Substitutions in a nanobody against a Pseudomonadota lysozyme

The target is a lysozyme from Pseudomonadota: MGVGHTGSDVRKGQTITREQSQALLSADLARFEGAVNRLGGKMTQGQFDALVSFAFNLGIGALAKSTLLKKHQAGDYAGAAKEFARWNKAGGKVLAGLVKRRAAEAALYQA

The starting nanobody, numbered sequentially along its chain: QVQLVESGGGLVQPGGSLRLSCAASGFRLLYFVSTWVRQAPGKGPEWIADIRLDIVEYRDDSTKGRFTISRDNAKNTLYLQMTSLKPEDTALYYCTAKPPDGYQGGRAIEYRGPGTQVTVSS

This is the structural model for those sequences.
Amino acid sequence: MGVGHTGSDVRKGQTITREQSQALLSADLARFEGAVNRLGGKMTQGQFDALVSFAFNLGIGALAKSTLLKKHQAGDYAGAAKEFARWNKAGGKVLAGLVKRRAAEAALYQA
Amino acid sequence: QVQLVESGGGLVQPGGSLRLSCAASGFRLLYFVSTWVRQAPGKGPEWIADIRLDIVEYRDDSTKGRFTISRDNAKNTLYLQMTSLKPEDTALYYCTAKPPDGYQGGRAIEYRGPGTQVTVSS
């Protein structure tokens, strides 16, 4: 019920030090990379980097539920690479920046 | 420990070349918007170029075609290759890194290295 004190943006307007910001970044990186390691198993460096980049932009949950990850886990790497292009919308609209980002991620995945 | 450290600056004659490096630790540059910026004495900072994944953008000015941004993922290092240097290129050059738009992590700020001085003089 609505006390409204939770969520990732509860800290808006807070001043943080450079050291605090570095610690938050380090924790986020460990979380994203750790999740991709658990979900993806053994991977090439390109596969790992592409999946981390995907999760950075779309969330670990989106990756975990994606057909992309299912194909990757099944060893269908060519099929997984094609799945990146499906993730090019925000608010129901195709965004050119996301199209470019997904293409770069797909290329990295296949490298 | 998140850190950016630039190197490769120095004194060079007009027409010369330099390769600047920005070594990153504590995170992979590949995931971020990585930028070269310069600042001459008494002037504001000037964005030169950025790289995000393999997507590169350059400032549309006299540096275009003379300066090239690149990244070595294995060394986690950002580069700026500068050629045909002019006295007007004299500045402190530094790199920055920030999360891309839509980053799903916690709030993070832009990180900046201390910079490396480039002086172009005869």
């Amino acid at each position: 019920m609505g006390v409204g004190h939770t969520g990732s943006d509860v800290r808006k307007g807070q001043t943080i030090t450079r050291e605090q910001s570095q610690a938050l970044l380090s924790a986020d990186l460990a979380r994203f990379e750790g999740a991709v390691n658990r979900l993806g198993g053994k991977m090439t460096q390109g596969q790992f980097d592409a999946l981390v980049s995907f999760a950075f932009n779309l969330g670990i949950g989106a990756l975990a539920k994606s057909t992309l990850l299912k194909k990757h886990q099944a060893g269908d790497y060519a099929g997984a690479a094609k799945e990146f292009a499906r993730w090019n919308k925000a608010g129901g609209k195709v965004l050119a920046g996301l199209v470019k980002r997904r293409a770069a991620e797909a290329a990295l995945y296949q490298a | 420990q998140v850190q950016l450290v630039e190197s490769g600056g120095g004194l060079v004659q007009p027409g010369g070349s330099l390769r600047l490096s920005c070594a990153a630790s504590g995170f992979r540059l590949l995931y971020f918007v990585s930028t070269w910026v310069r600042q001459a004495p008494g002037k504001g900072p000037e964005w030169i170029a950025d790289i995000r994944l393999d997507i590169v953008e350059y400032r549309d000015d006299s540096t275009k075609g003379r300066f090239t941004i690149s990244r070595d993922n294995a060394k986690n290092t950002l580069y700026l290759q500068m050629t045909s240097l002019k006295p007007e290129d004299t500045a402190l050059y530094y790199c920055t890194a920030k999360p891309p738009d839509g980053y799903q992590g916690g709030r993070a700020i832009e990180y900046r290295g201390p910079g490396t001085q480039v002086t172009v003089s005869s």

Nothing here has been tested in an assay; all structures and effects on binding are a model's predictions.

1. What does P100Y + D101Q + G102T do in the binder's CDR3? Predicted binding is reduced. In the starting design, Pro100 rests against target Arg101, the Asp101 backbone hydrogen-bonds to target Asn57, and Gly102 only grazes the surface. The variant cannot be placed reliably, so its contacts are unknown, though replacing a proline and a glycine together may disturb the loop's shape. The starting design remains the reference.

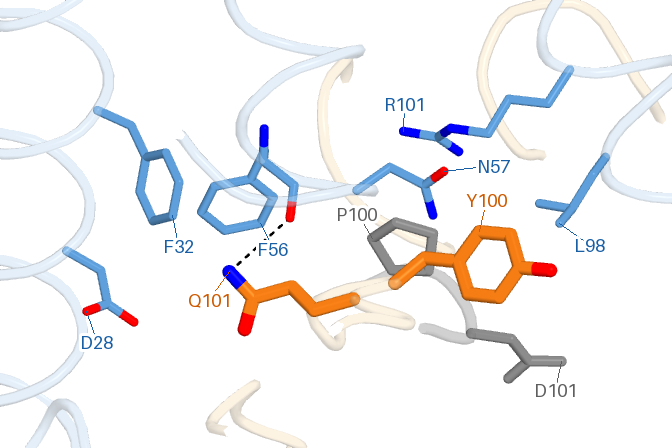
P100Y and D101Q near target Phe56, Asn57 and Arg101, with old side chains in gray, new ones in orange and target residues in blue. Here and below, any dashes link polar atoms that lie close in one sampled model; some don't hold up in repeat predictions, and the text doesn't count them.

2. How does R52E in CDR2 fare? It is predicted to stabilize the complex. Binder Arg52 has no lasting partner, whereas Glu52 forms a salt bridge with target Arg101. Binder Glu57 also gains a salt bridge to target Lys100, and binder Asp54 meets target Ala104. This basic stretch of helix probably prefers an acidic neighbor to another positive charge. R52E enters the reference.

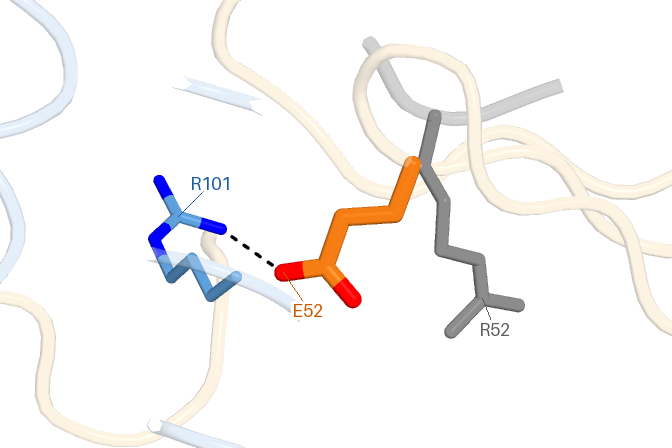
R52E beside target Arg101.

3. What follows from F32N + D101N + I109L? Computed binding goes down sharply. In CDR1, Phe32 lies against target Leu25 and Phe56, while Asn32 hardly reaches Leu25. In CDR3, Asn101 lacks the backbone hydrogen bond to target Asn57, Leu109 stays by target Ser21, and Gln104 loses packing. Taking a ring off a hydrophobic patch is a plausible cause, but this step does not isolate it. None of the substitutions is kept.

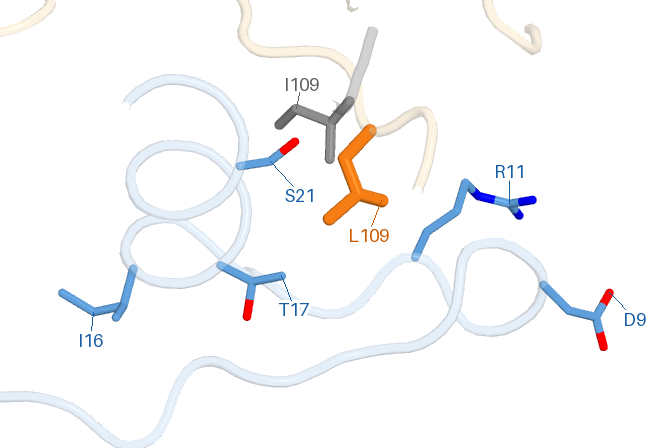
I109L with target Ile16, Thr17 and Ser21.

4. Does Y31F + E52D make a difference? Predicted binding is essentially unchanged. Without the hydroxyl, binder Phe31 gives up hydrogen bonds to target Glu33 and Asp49 but still lies against Asp49 and Val52. The binder's shorter Asp52 retains the salt bridge to target Arg101. Ring and charge seem to matter more than these details, and the reference stays as it is.

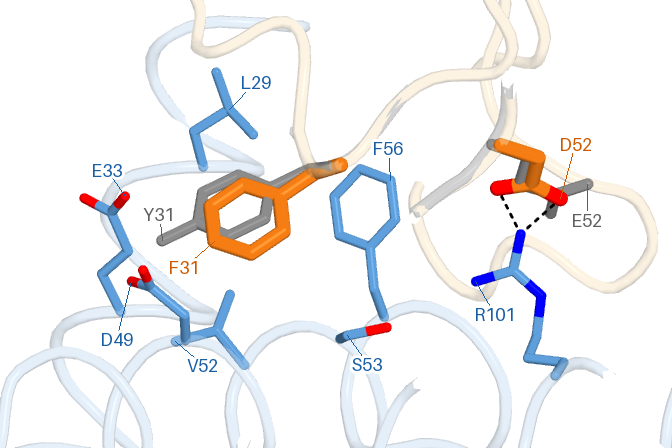
Y31F + E52D among target Glu33, Asp49, Val52 and Arg101.

5. What is the effect of F32Y + P100N + I109L? The predicted effect is negative. Binder Tyr32 covers target Leu25 and Phe56 as phenylalanine does. Binder Asn100 gains a hydrogen bond to target Asn57, but its neighbor Asp101 loses its own, and binder Leu109 no longer touches target Ile16. Lost proline rigidity or poorer packing could be responsible. The set is dropped.

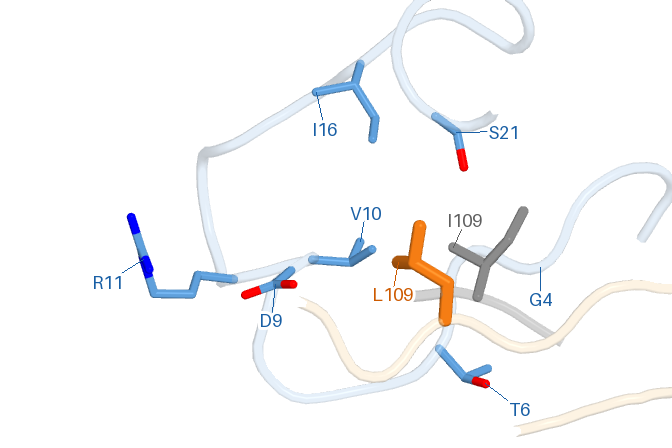
I109L near target Arg11, Ile16 and Ser21.

6. What happens with D54H in CDR2? It is predicted to destabilize the complex. Aspartate and histidine both sit against target Ala104, so the contacts do not explain the result. Losing a negative charge near the target's basic helix is one possibility. The reference keeps Asp54.

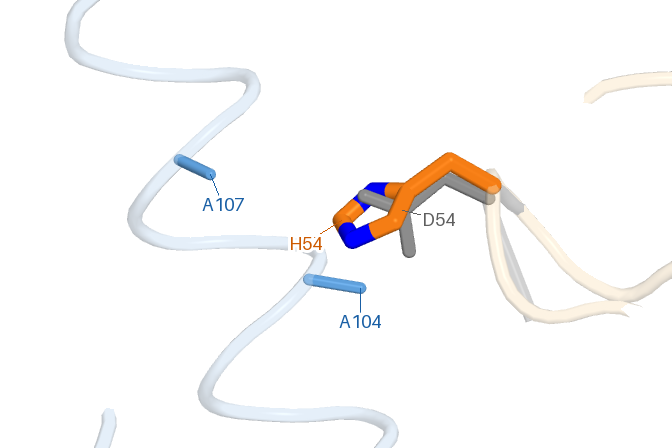
D54H beside target Ala104 and Ala107.

7. How does the complex respond to Y111R at the end of CDR3? Computed binding goes down. Binder Tyr111 hydrogen-bonds to target Ser21 and leans on Leu25. Arginine bonds to both the side chain and backbone of Ser21, but trades Leu25 for target Gln22. The added polar contact apparently cannot replace a ring against leucine, and Tyr111 stays.

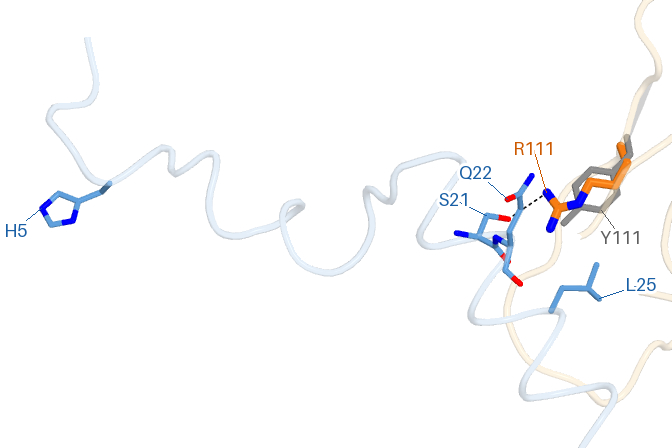
Y111R with target Ser21, Gln22 and Leu25.

8. What comes of F27L + L30Y + Y103L? The combination is predicted to be severely damaging. In CDR1, Leu27 loses the phenylalanine's contact with target Leu25, and position 30 moves from target Asp49 to Leu108. In CDR3, Leu103 still meets target Phe56 but lacks the tyrosine's hydrogen bond to target Asp28 and its packing with target Phe32. The binder shifts, and its Arg28 and Tyr31 both let go of Asp49. No single substitution can be blamed, and all are discarded.

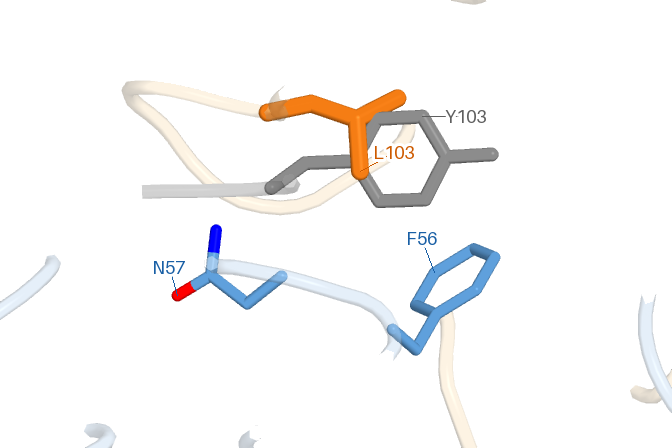
Y103L near target Phe56 and Asn57, with the old binder overlaid on the new pose.

9. Where does I55E + I109Q lead? Predicted binding is reduced. In CDR2, Ile55 spans target Lys100 and Ala104, whereas Glu55 touches only Lys100, forming no salt bridge, and binder Glu57 loses its bridge to that lysine. In CDR3, Gln109 keeps target Ile16 but leaves Ser21. Nonpolar packing may be worth more than polarity at one or both sites, and the reference retains both isoleucines.

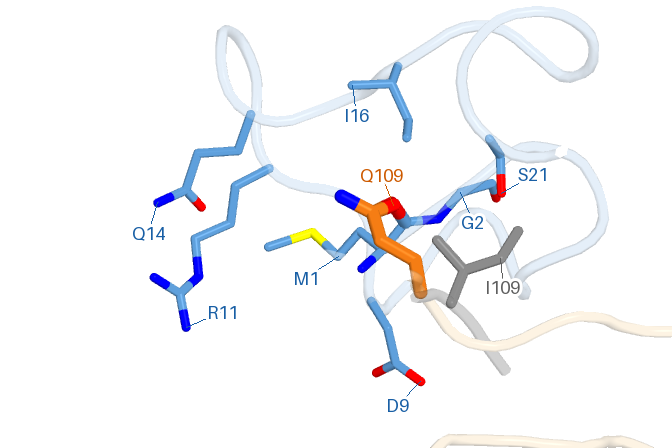
I109Q near target Gln14, Ile16 and Ser21.

10. What does A108F in CDR3 change? It is predicted to be tolerated, with no clear gain. Binder Ala108 has no persistent contact, and phenylalanine reaches target Leu25. Binder Phe27, Phe32 and Tyr111 already touch that leucine, so another ring may have little left to bury. Ala108 remains in the reference.

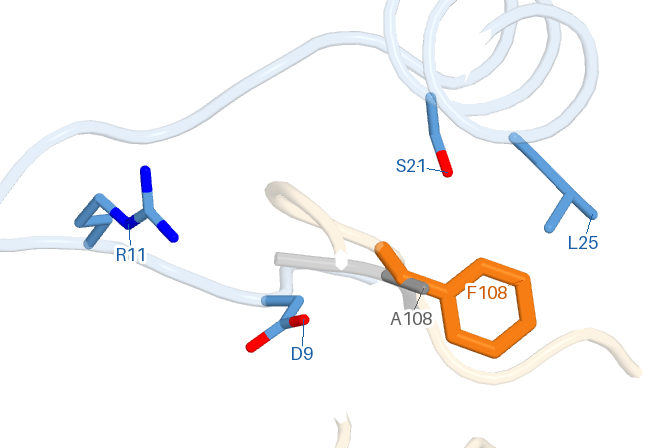
A108F with target Ser21 and Leu25.

11. How does Y31W in CDR1 compare with the reference? Computed binding stays about level. Tryptophan keeps the packing against target Asp49, Val52 and Phe56 and extends it to Glu33, Phe48 and Ser53. It bonds to the Asp49 backbone in place of the tyrosine's hydrogen bonds to Glu33 and Asp49. The site appears to accept various aromatic rings, with gains and losses perhaps cancelling. Tyr31 is retained.

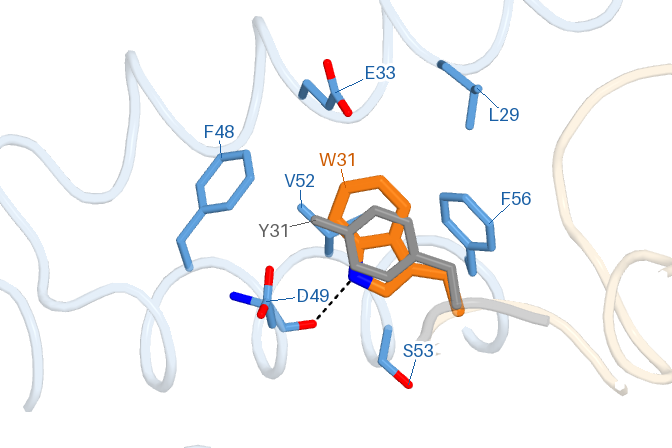
Y31W among target Glu33, Phe48, Asp49, Val52 and Phe56.

12. What results from D54H + D101E + R107Y? Predicted binding is improved. Binder Arg107 only brushes the target, while Tyr107 settles against target His5, Val10, Leu24, Leu25 and Asp28, its backbone bonding to Ser21. Binder Glu101 keeps the backbone bond to target Asn57, reaches Leu95 and hydrogen-bonds to the Gly97 backbone. Binder His54 stays on target Ala104. The pose shifts, with binder Tyr31 leaving target Asp49 and gaining a backbone bond to target Arg101. Since D54H alone is unfavorable in step 6, the gain probably comes from one or both CDR3 substitutions. All three pass into the reference.

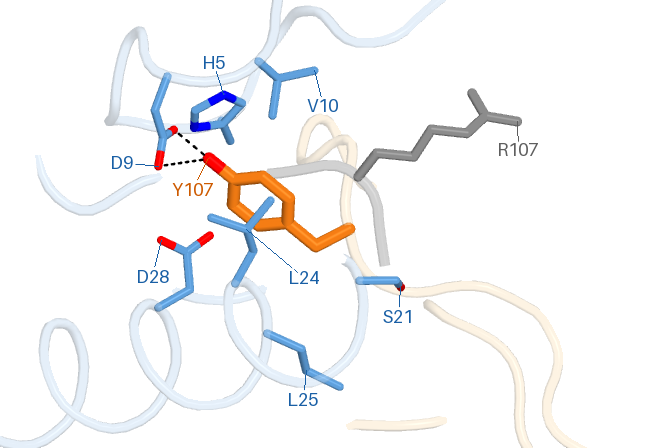
R107Y with target His5, Val10, Ser21, Leu24, Leu25 and Asp28.

13. What about Y103F + G106N in CDR3? The pair is predicted to be advantageous. In the current reference, binder Tyr103 touches target Phe56 without its earlier bond to Asp28, and phenylalanine preserves that packing. Binder position 106 merely skims the target, at His5 before and Arg11 after. The visible gain is at binder Gln104, which now packs against target Asn57 and Leu58 and pairs backbone to backbone with Asn57. The benefit may therefore be indirect, through how the loop sits. This variant becomes the reference.

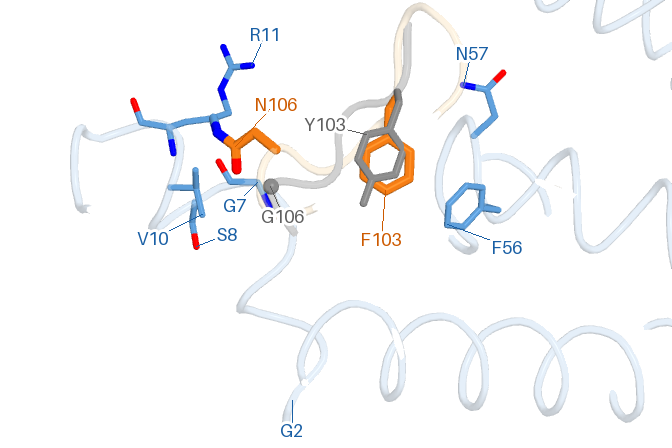
Y103F + G106N near target Arg11, Phe56 and Asn57.

14. How does E101H + F103Y turn out? The predicted effect is strongly negative. Binder His101 keeps target Asn57 and Leu95 and adds Leu98, but lacks the glutamate's hydrogen bond to Gly97. Binder Tyr103 still meets target Phe56, yet neighboring Gln104 loses the contacts it gains in step 13. The missing acid, the restored hydroxyl or both may unsettle the loop. Neither substitution is adopted.

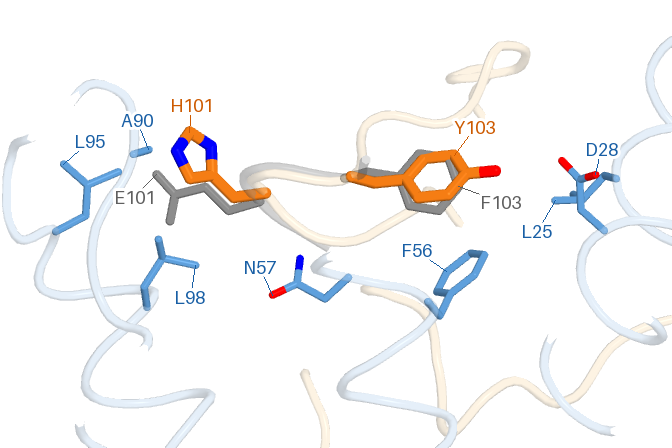
E101H + F103Y with target Phe56, Asn57, Leu95 and Leu98.

15. What does Y31M + P100N do to the complex? It is predicted to destabilize it greatly. Binder Met31 keeps the tyrosine's packing partners but loses the hydrogen bonds to target Glu33 and Arg101. Binder Pro100 fits against target Phe56, Asn57 and Arg101, while Asn100 makes only glancing contact. The binder shifts, parting its Phe32 from target Phe56 and its Glu57 from target Lys100. Either ring may help hold the binder in position, and the reference keeps both.

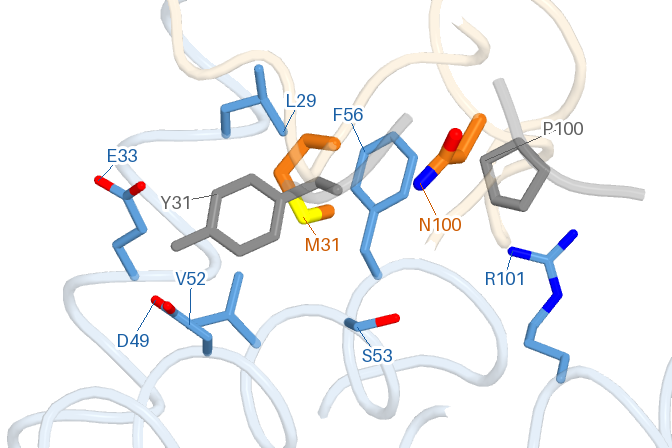
Y31M + P100N among target Glu33, Val52, Phe56 and Arg101.

16. What is the outcome of E52R + N106G? Computed binding goes down steeply. Binder Arg52 forfeits the glutamate's salt bridge and packing with target Arg101, while binder Gly106, like asparagine, scarcely meets target Arg11. Binder Glu101 and Gln104 also lose packing. Step 2 suggests that the charge reversal is costly, although a more flexible loop may contribute. The reference stands.

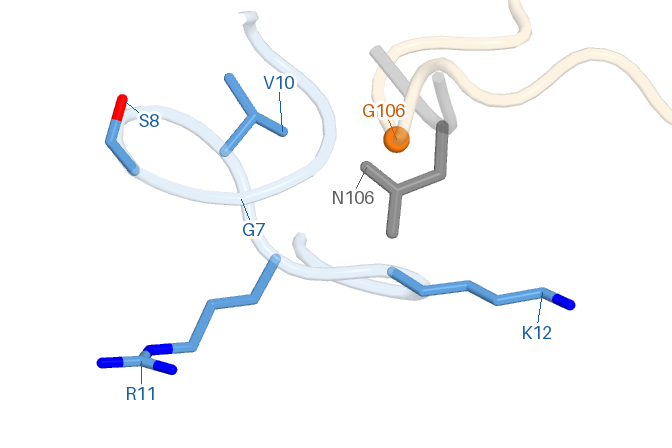
N106G near target Val10, Arg11 and Lys12.

The best design is the reference from step 13, which carries R52E + D54H + D101E + Y103F + G106N + R107Y. Its predicted binding is greatly improved over the start, and its interface is modelled with confidence.

Its sequence is: QVQLVESGGGLVQPGGSLRLSCAASGFRLLYFVSTWVRQAPGKGPEWIADIELHIVEYRDDSTKGRFTISRDNAKNTLYLQMTSLKPEDTALYYCTAKPPEGFQGNYAIEYRGPGTQVTVSS

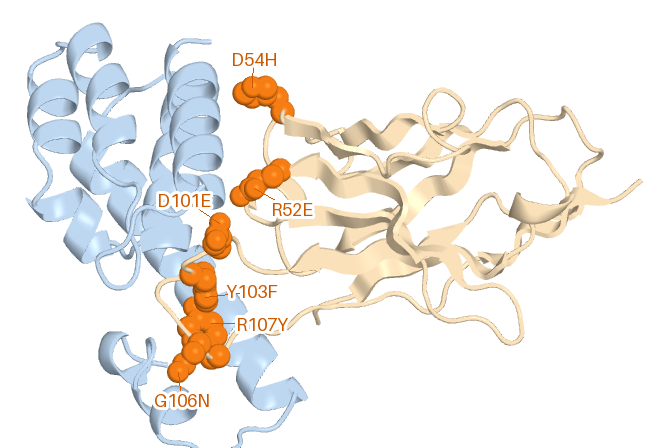
The whole final complex, with the target in pale blue, the binder in pale orange and side chains that differ from the start as orange spheres.

What does this target want from a binder? The predictions favor acids facing its basic helix, with binder Glu52 paired to target Arg101 and binder Glu57 to target Lys100. Glu52 is the only gain traced to a single substitution, and aspartate also seems acceptable there. Nearby, the binder's nonpolar Leu53 and Ile55 cover target Ala104.

Around target Leu25, Val52 and Phe56, the predictions favor aromatic rings at binder positions 31, 32, 103, 107 and 111, flanked by a salt bridge from binder Arg28 to target Asp49. In CDR3 they favor Pro100, Glu101 reaching target Gly97, and Phe103 with Asn106, a combination that accompanies a closer fit of binder Gln104 to target Asn57. These loop preferences rest on grouped substitutions.

The predictions argue against arginine at binder positions 52 and 111. Less certainly, they also argue against replacing Pro100, placing histidine at 101, removing the rings at 31, 32 or 103, and making 55 and 109 polar. Extra bulk at 31 or 108 adds contact without improving predicted binding.